Biochemist: What is the target, and where does the binder sit?

Structural biologist: It is an RNA polymerase sigma-70 region 2 domain-containing protein from Actinomycetes, possibly just one domain of it. The site is a helical surface mixing hydrophobic and charged side chains, together with a stretch rich in leucine and aspartate near the C-terminus.

Biochemist: The target sequence is: MRTDAEIEGLLRELAPQVLGALVRRSGDFEGSEDAVQEALLAAARHWPREGLPDNPRGRLIQTATRKMTDQIRSEIARRRREEVAARQEPPSTDVPDSDDTLLLDGVSQPE

The starting design, an 80-residue minibinder, is: MSLRIILAILRDIKREAHKIAAKGIRENMNSSEVEAEALKMAEKIIAKYGVPERSQKAVRLRMVNQTFILWGYRKMLLNQ

The two are predicted to dock like this:
Amino acid sequence: MRTDAEIEGLLRELAPQVLGALVRRSGDFEGSEDAVQEALLAAARHWPREGLPDNPRGRLIQTATRKMTDQIRSEIARRRREEVAARQEPPSTDVPDSDDTLLLDGVSQPE
Amino acid sequence: MSLRIILAILRDIKREAHKIAAKGIRENMNSSEVEAEALKMAEKIIAKYGVPERSQKAVRLRMVNQTFILWGYRKMLLNQ
Repeated sequence: MRTDAEIEGLLRELAPQVLGALVRRSGDFEGSEDAVQEALLAAARHWPREGLPDNPRGRLIQTATRKMTDQIRSEIARRRREEVAARQEPPSTDVPDSDDTLLLDGVSQPE
Repeated sequence: MSLRIILAILRDIKREAHKIAAKGIRENMNSSEVEAEALKMAEKIIAKYGVPERSQKAVRLRMVNQTFILWGYRKMLLNQ
């Protein structure tokens, strides 16, 4: 089992490669950047406890791809709210809980 | 923290990470120098928004990670 510092170093090394793979696949730099960040946070949270996967780079690409799909769904929902706001006032009221908390970090999730 | 504040923090992290990554390339910074810049910016963001103690580690981690993602990617492109 590797230490948190060793896992962190590995993630730093892999992150640019994972970003490159997503950008080549999607053509969407900003979405890829966000997805890679979320994948790194998830790995930093889970891998110290669960062990390093057999293929860390591949796992990160897989995780980031899923995060990107989730981001597309979230963006569609947000645009619908903005379209409603264009008729009246911005719908930037506090939004329900769950998905927004994940944007900060999995490490801070438990109280 | 409200959703509005969380989104603002994330926007600031992304914007500042791009700036630090660009600076790192321009000034030929090493890994330790880039990390130091990212951590310094994380402390500024923590202070700016009054980030509660339980969330401060998350802000630092996000700031460093995003900076290294972008800085590393820019370096990778230059080597191609």

What kind of evidence do we have?

Structural biologist: Every structure and binding outcome here is a computed prediction, with no laboratory measurement behind it.

Biochemist: The first step is I69->K, in the binder's third helix. What does that isoleucine touch, and what happens?

Structural biologist: It rests against target L19, V36, Q37 and L40. The change is computed to be strongly unfavorable, and the binder can no longer be placed reliably. Burying a charge in this largely hydrophobic patch is probably too costly.

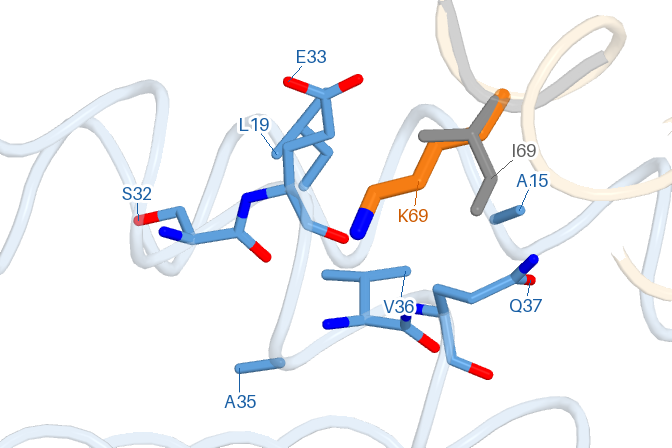
I69->K laid onto the earlier pose near target L19, V36 and Q37, with the old side chain gray, the new one orange and target residues blue. In every panel, a dashed line is a polar contact in that particular model; the discussion ignores those that don't recur across predictions.

Biochemist: What about L3->R, in the first helix, where leucine contacts target V95?

Structural biologist: That is a better predicted binder and becomes the current lead. Arginine only grazes target V95 and D100, while binder L10 and R62 lose their contacts with target L104. The contacts don't readily explain the gain.

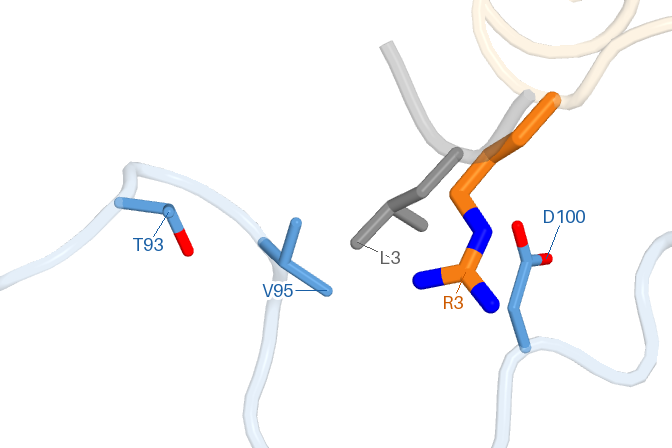
L3->R beside target T93, V95 and D100.

Biochemist: Next is L61->K. This third-helix leucine lies against target E8 and L41.

Structural biologist: The variant is expected to be a weaker binder. Lysine just brushes target D105, and binder R62 loses its hold on target Q37, E38 and L41. The leucine's nonpolar contact may help seat this part of the helix.

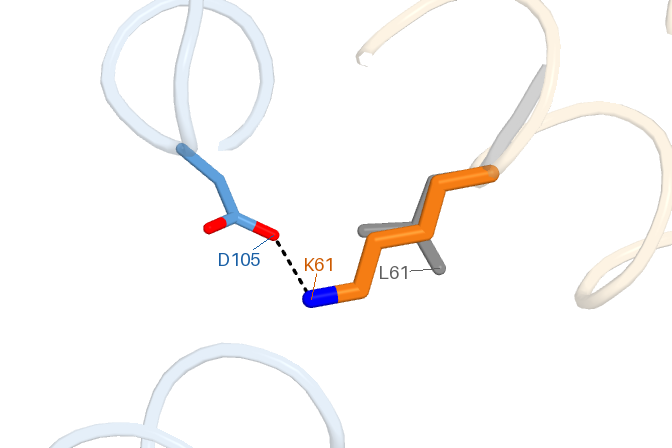
L61->K near target D105, with the old binder laid onto the new pose.

Biochemist: And R3->P, replacing the arginine that grazes target V95 and D100?

Structural biologist: It is less likely to bind, by the model, so R3 stays. Proline contacts target D97, but its rigid ring and missing backbone NH may alter the start of the first helix.

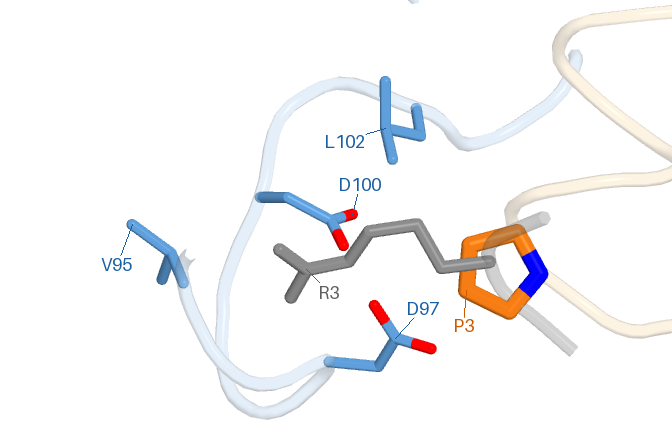
R3->P among target V95, D97, D100 and L102.

Biochemist: How does R54->S fare? That third-helix arginine has no consistent partner on the target.

Structural biologist: Predicted binding is essentially unchanged. Serine finds no partner either, which probably explains it. As with any neutral step, the current lead stays as it is.

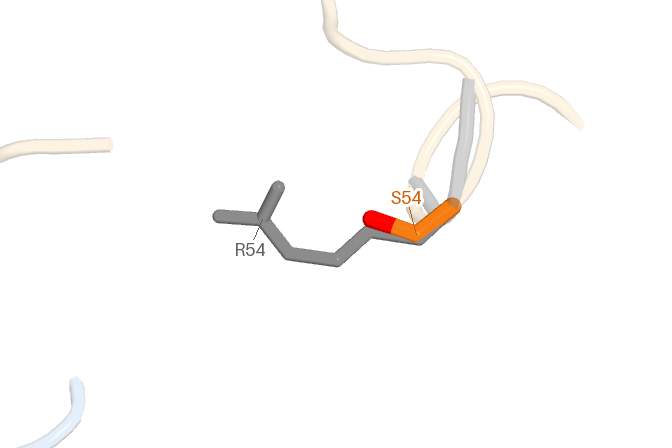
R54->S, with the old binder laid onto the new pose and no target residue close enough to draw.

Biochemist: What does binder R62 do, and what follows from R62->T?

Structural biologist: From the third helix it forms a salt bridge with target E38, makes a backbone hydrogen bond to Q37 and leans on L41. The variant is a far poorer predicted binder, with no dependable placement on the target. Threonine presumably lacks the reach and charge to pair with E38.

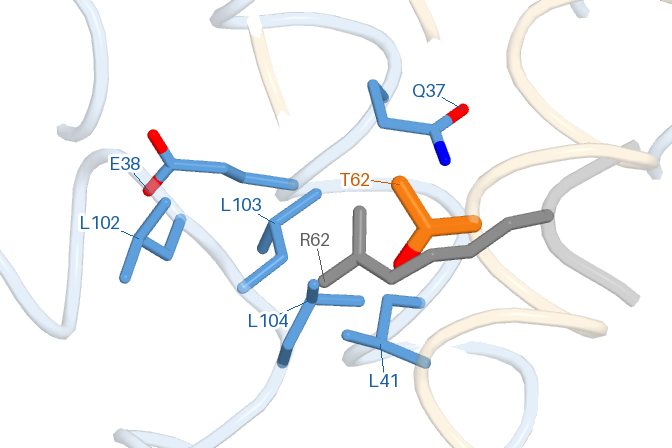
R62->T with target Q37, E38, L41 and L102 to L104.

Biochemist: Further along that helix comes L70->V. The leucine sits against target F29 and E33.

Structural biologist: This is computed to be favorable, and V70 joins R3 in the current lead. Valine makes only light contact with target E33. A shorter side chain may let its neighbors settle more comfortably, though the contacts don't establish that.

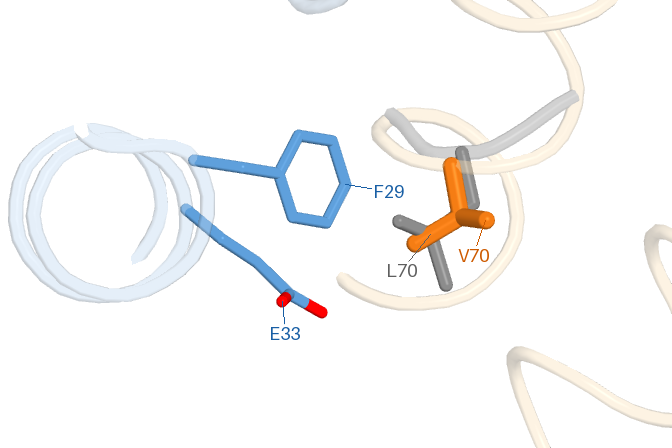
L70->V beside target F29 and E33.

Biochemist: What of I46->M, at a second-helix position without lasting target contact?

Structural biologist: The change is computed to be neutral. Methionine also stays out of the interface. The salt bridge from binder R3 to target D99 disappears, as does the contact of binder L10 with target L103, suggesting that neither matters much.

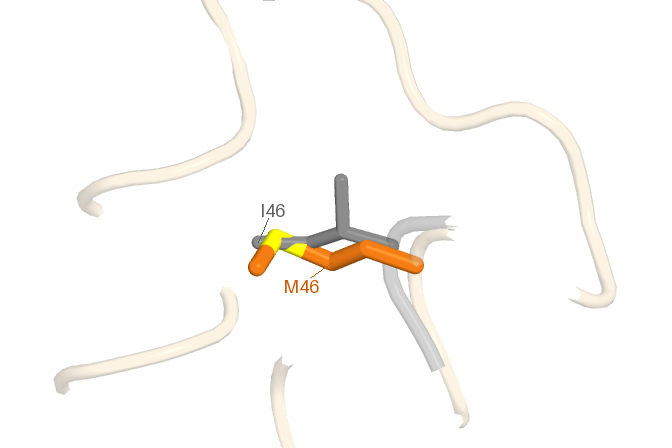
I46->M, with no target residue near enough to show.

Biochemist: Then L10->F, where the first-helix leucine meets target L103?

Structural biologist: It is about as likely to bind, by the model. Phenylalanine keeps the same partner, and binder I69 picks up target A15. Either hydrophobic side chain seems adequate, and L10 stays.

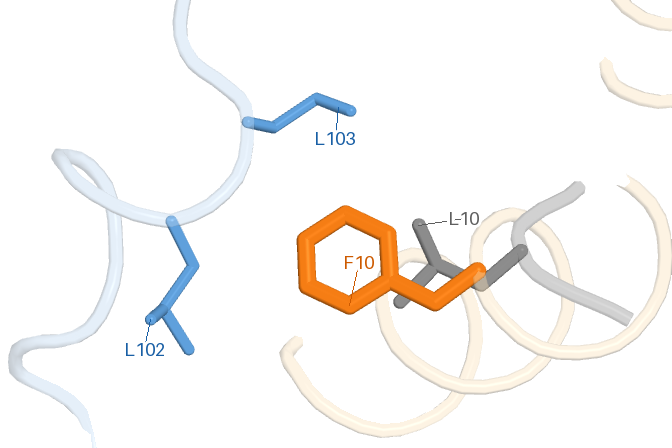
L10->F next to target L102 and L103.

Biochemist: Now R62->L. What does the arginine touch in the current lead?

Structural biologist: Besides target Q37, E38 and L41, it contacts L103 and hydrogen bonds to the backbone of L102 and L103. The variant is expected to be a much weaker binder. Leucine retains Q37 and L41 and reaches L104, but loses the E38 salt bridge and the bonds to the backbone of target L102 and L103. New contacts from binder I6, L10 and Y73 apparently cannot replace those polar interactions.

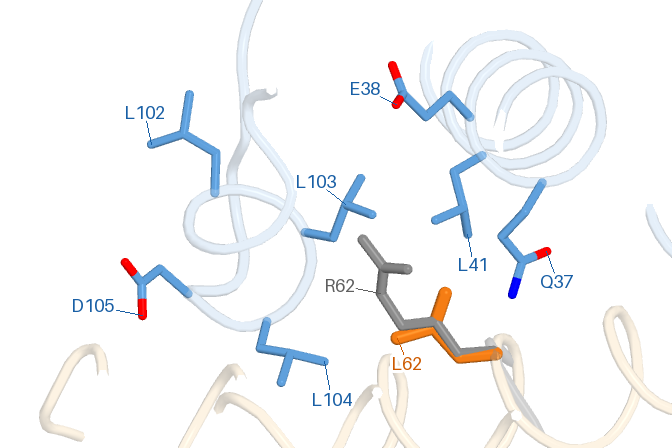
R62->L with target Q37, E38, L41, L102, L103, L104 and D105.

Biochemist: And R62->V, starting from that same network around target E38?

Structural biologist: That is a poorer predicted binder, though the drop is smaller than with threonine or leucine. Valine lies against target L40 and L41, and the binder shifts. Binder R3 now pairs with target E38, while also approaching the positive target K67, and binder H18 and L61 lose target F29 and L41, respectively. The substitute salt bridge may soften the loss.

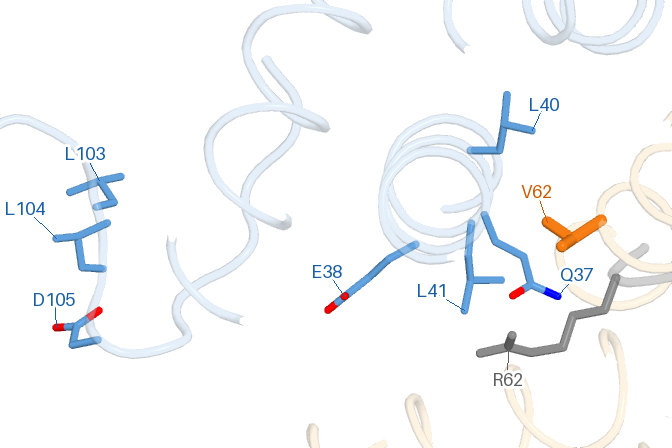
R62->V near target Q37, E38, L40 and L41.

Biochemist: In the first helix, I6 skims target L103. What does I6->N do?

Structural biologist: Expected binding stays level. Asparagine contacts target L104, and binder R3 loses its salt bridge to target D99. This position doesn't appear to need a hydrophobic side chain.

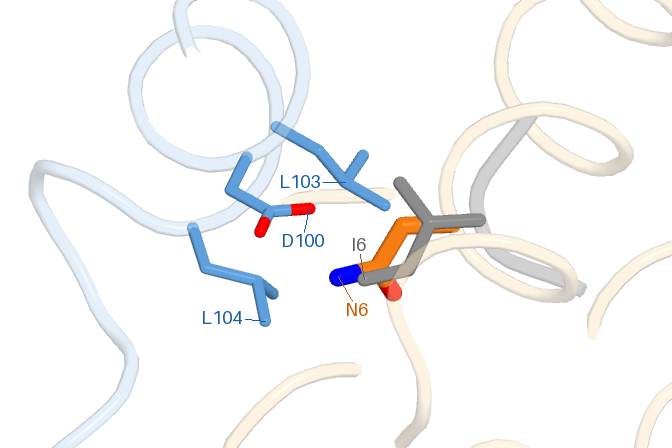
I6->N beside target D100, L103 and L104.

Biochemist: How about S55->A? That third-helix serine has no regular target contact.

Structural biologist: It is an equally good predicted binder, more or less. Alanine lightly touches target L103 and L104. Binder R54 gains a salt bridge to target D100 as binder R3 loses its own to D99, perhaps an even exchange.

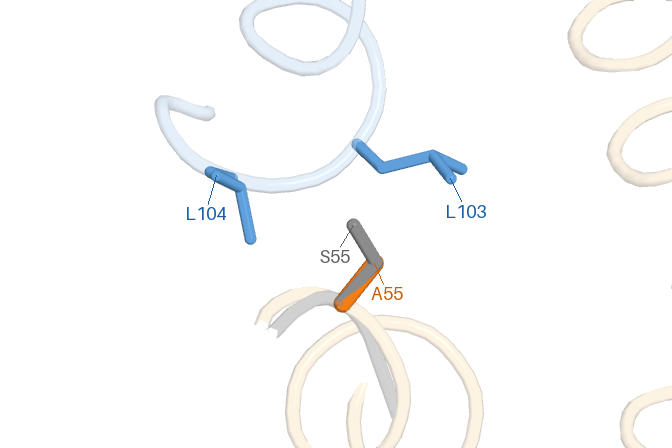
S55->A near target L103 and L104, with the old binder laid onto the new pose.

Biochemist: Next, R62->K replaces the arginine that bridges to target E38 and bonds to the backbone of L102 and L103.

Structural biologist: The design is far less likely to bind, by the model. Lysine keeps target Q37 and L41, contacts L104 and D105, and bonds to the L104 backbone, but misses E38. Binder L61 and V64 also lose target E8 and R12, respectively. Positive charge alone seems insufficient: arginine's flat guanidinium group offers a hydrogen bonding geometry that lysine cannot copy.

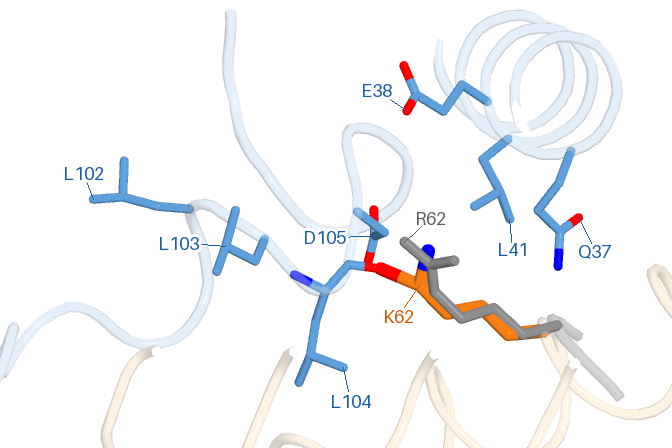
R62->K with target Q37, E38, L41, L102, L103, L104 and D105.

Biochemist: What happens with I6->Y, given the isoleucine's faint contact with target L103?

Structural biologist: Computed binding hardly moves. Tyrosine rests on target L102, while binder L10 lets go of target L103. Since asparagine is tolerated too, this looks like an adaptable edge of the interface.

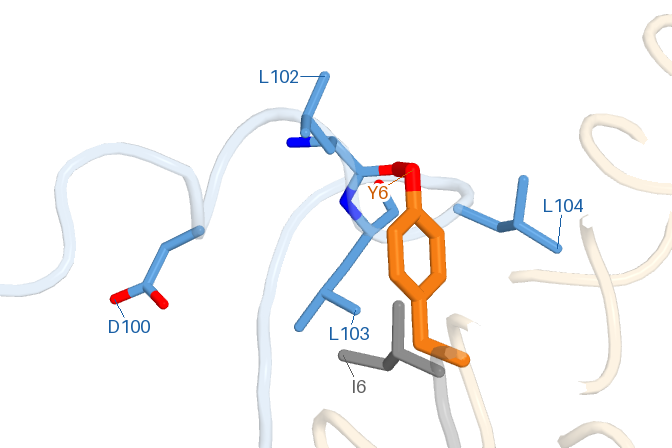
I6->Y among target D100, L102, L103 and L104.

Biochemist: And T67->V? This third-helix threonine makes no persistent contact with the target.

Structural biologist: The variant is expected to be a stronger binder and becomes the current lead, keeping R3 and V70. Valine has no stable target partner either. Binder N65 gains a hydrogen bond to target R12 and binder I6 meets target D99, while the R3 salt bridge and L10 contact drop out. Swapping a hydroxyl for a methyl may improve the binder's internal packing and help indirectly.

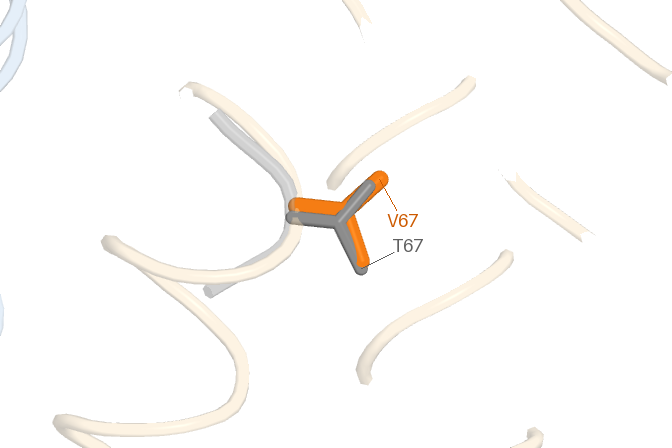
T67->V, with no target residue within drawing distance.

Biochemist: Its neighbor F68 lies against target R12. What comes of F68->Y?

Structural biologist: It is computed to make little difference. Tyrosine keeps that contact, although binder K14 no longer leans on target E33. The ring probably does the work, with little added by the hydroxyl.

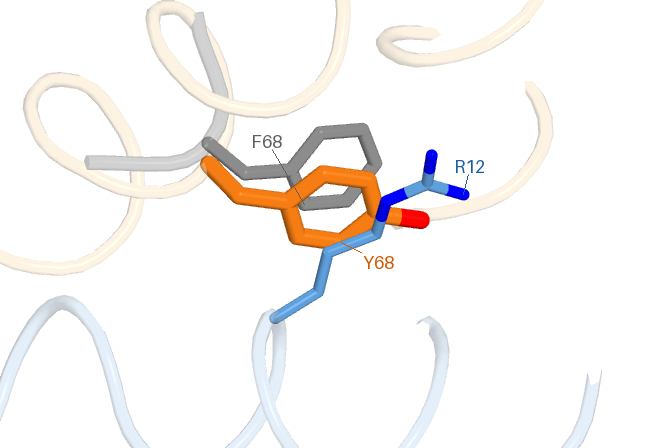
F68->Y beside target R12.

Biochemist: What about S55->Y? In the current lead, the serine just reaches target L103 and L104.

Structural biologist: The result is a comparable predicted binder. Tyrosine settles against target L104, and binder A58 gains target V107. Extra contact with this end of the target seems to bring little.

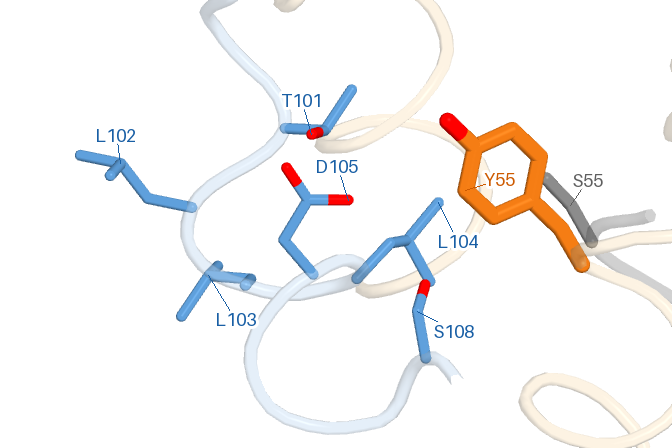
S55->Y near target T101 to D105 and S108.

Biochemist: And R3->V, with the arginine now in glancing contact with target V95, S98 and D99?

Structural biologist: Binding is expected to be similar, so R3 remains. Valine only brushes target L102. At least in this background, position 3 apparently doesn't need a positive charge.

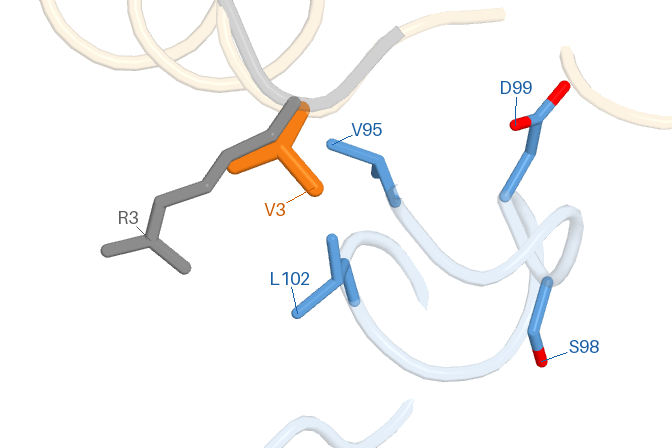
R3->V with target V95, S98, D99 and L102.

Biochemist: Which design comes out best overall?

Structural biologist: The one carrying L3->R + T67->V + L70->V. It is a far better predicted binder than the start, and its interface is modelled with confidence.

Its sequence is: MSRRIILAILRDIKREAHKIAAKGIRENMNSSEVEAEALKMAEKIIAKYGVPERSQKAVRLRMVNQVFIVWGYRKMLLNQ

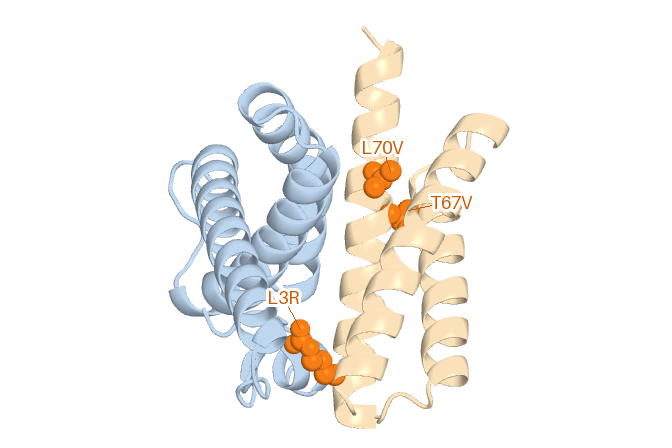
The whole final complex, with the target pale blue, the binder pale orange and the side chains from L3->R + T67->V + L70->V as orange spheres.

Biochemist: So what does this target want from a binder?

Structural biologist: The predictions favor an interface built around the binder's third helix. They favor a hydrophobic side chain at 69 against target L19, V36 and L40, leucine at 61 against target E8 and L41, and specifically arginine at 62 to pair with target E38. Valine is preferred over leucine at 70, beside target E33, and over threonine at 67, where the benefit seems indirect.

Other modelled contacts surround these, although no step tests them. Binder K14 pairs with target E30 and D34, and binder E35 with target R12. Binder H18 and Q66 hydrogen bond to target E33, and binder N65 and Q66 to target Q37. Binder Y73 covers target L19, G20 and F29, and binder M76 meets target P16 and Q17.

The predictions argue against lysine at 61 or 69, proline at 3, and threonine, leucine, valine or even lysine at 62. At 3 they prefer arginine to the original leucine, with valine matching arginine in the final design. Phenylalanine and tyrosine both suit 68, and positions 6, 10, 46, 54 and 55 accept the changes tried without benefit. Overall, they favor preserving the contacts with the target's central helical surface over adding more along its C-terminal stretch.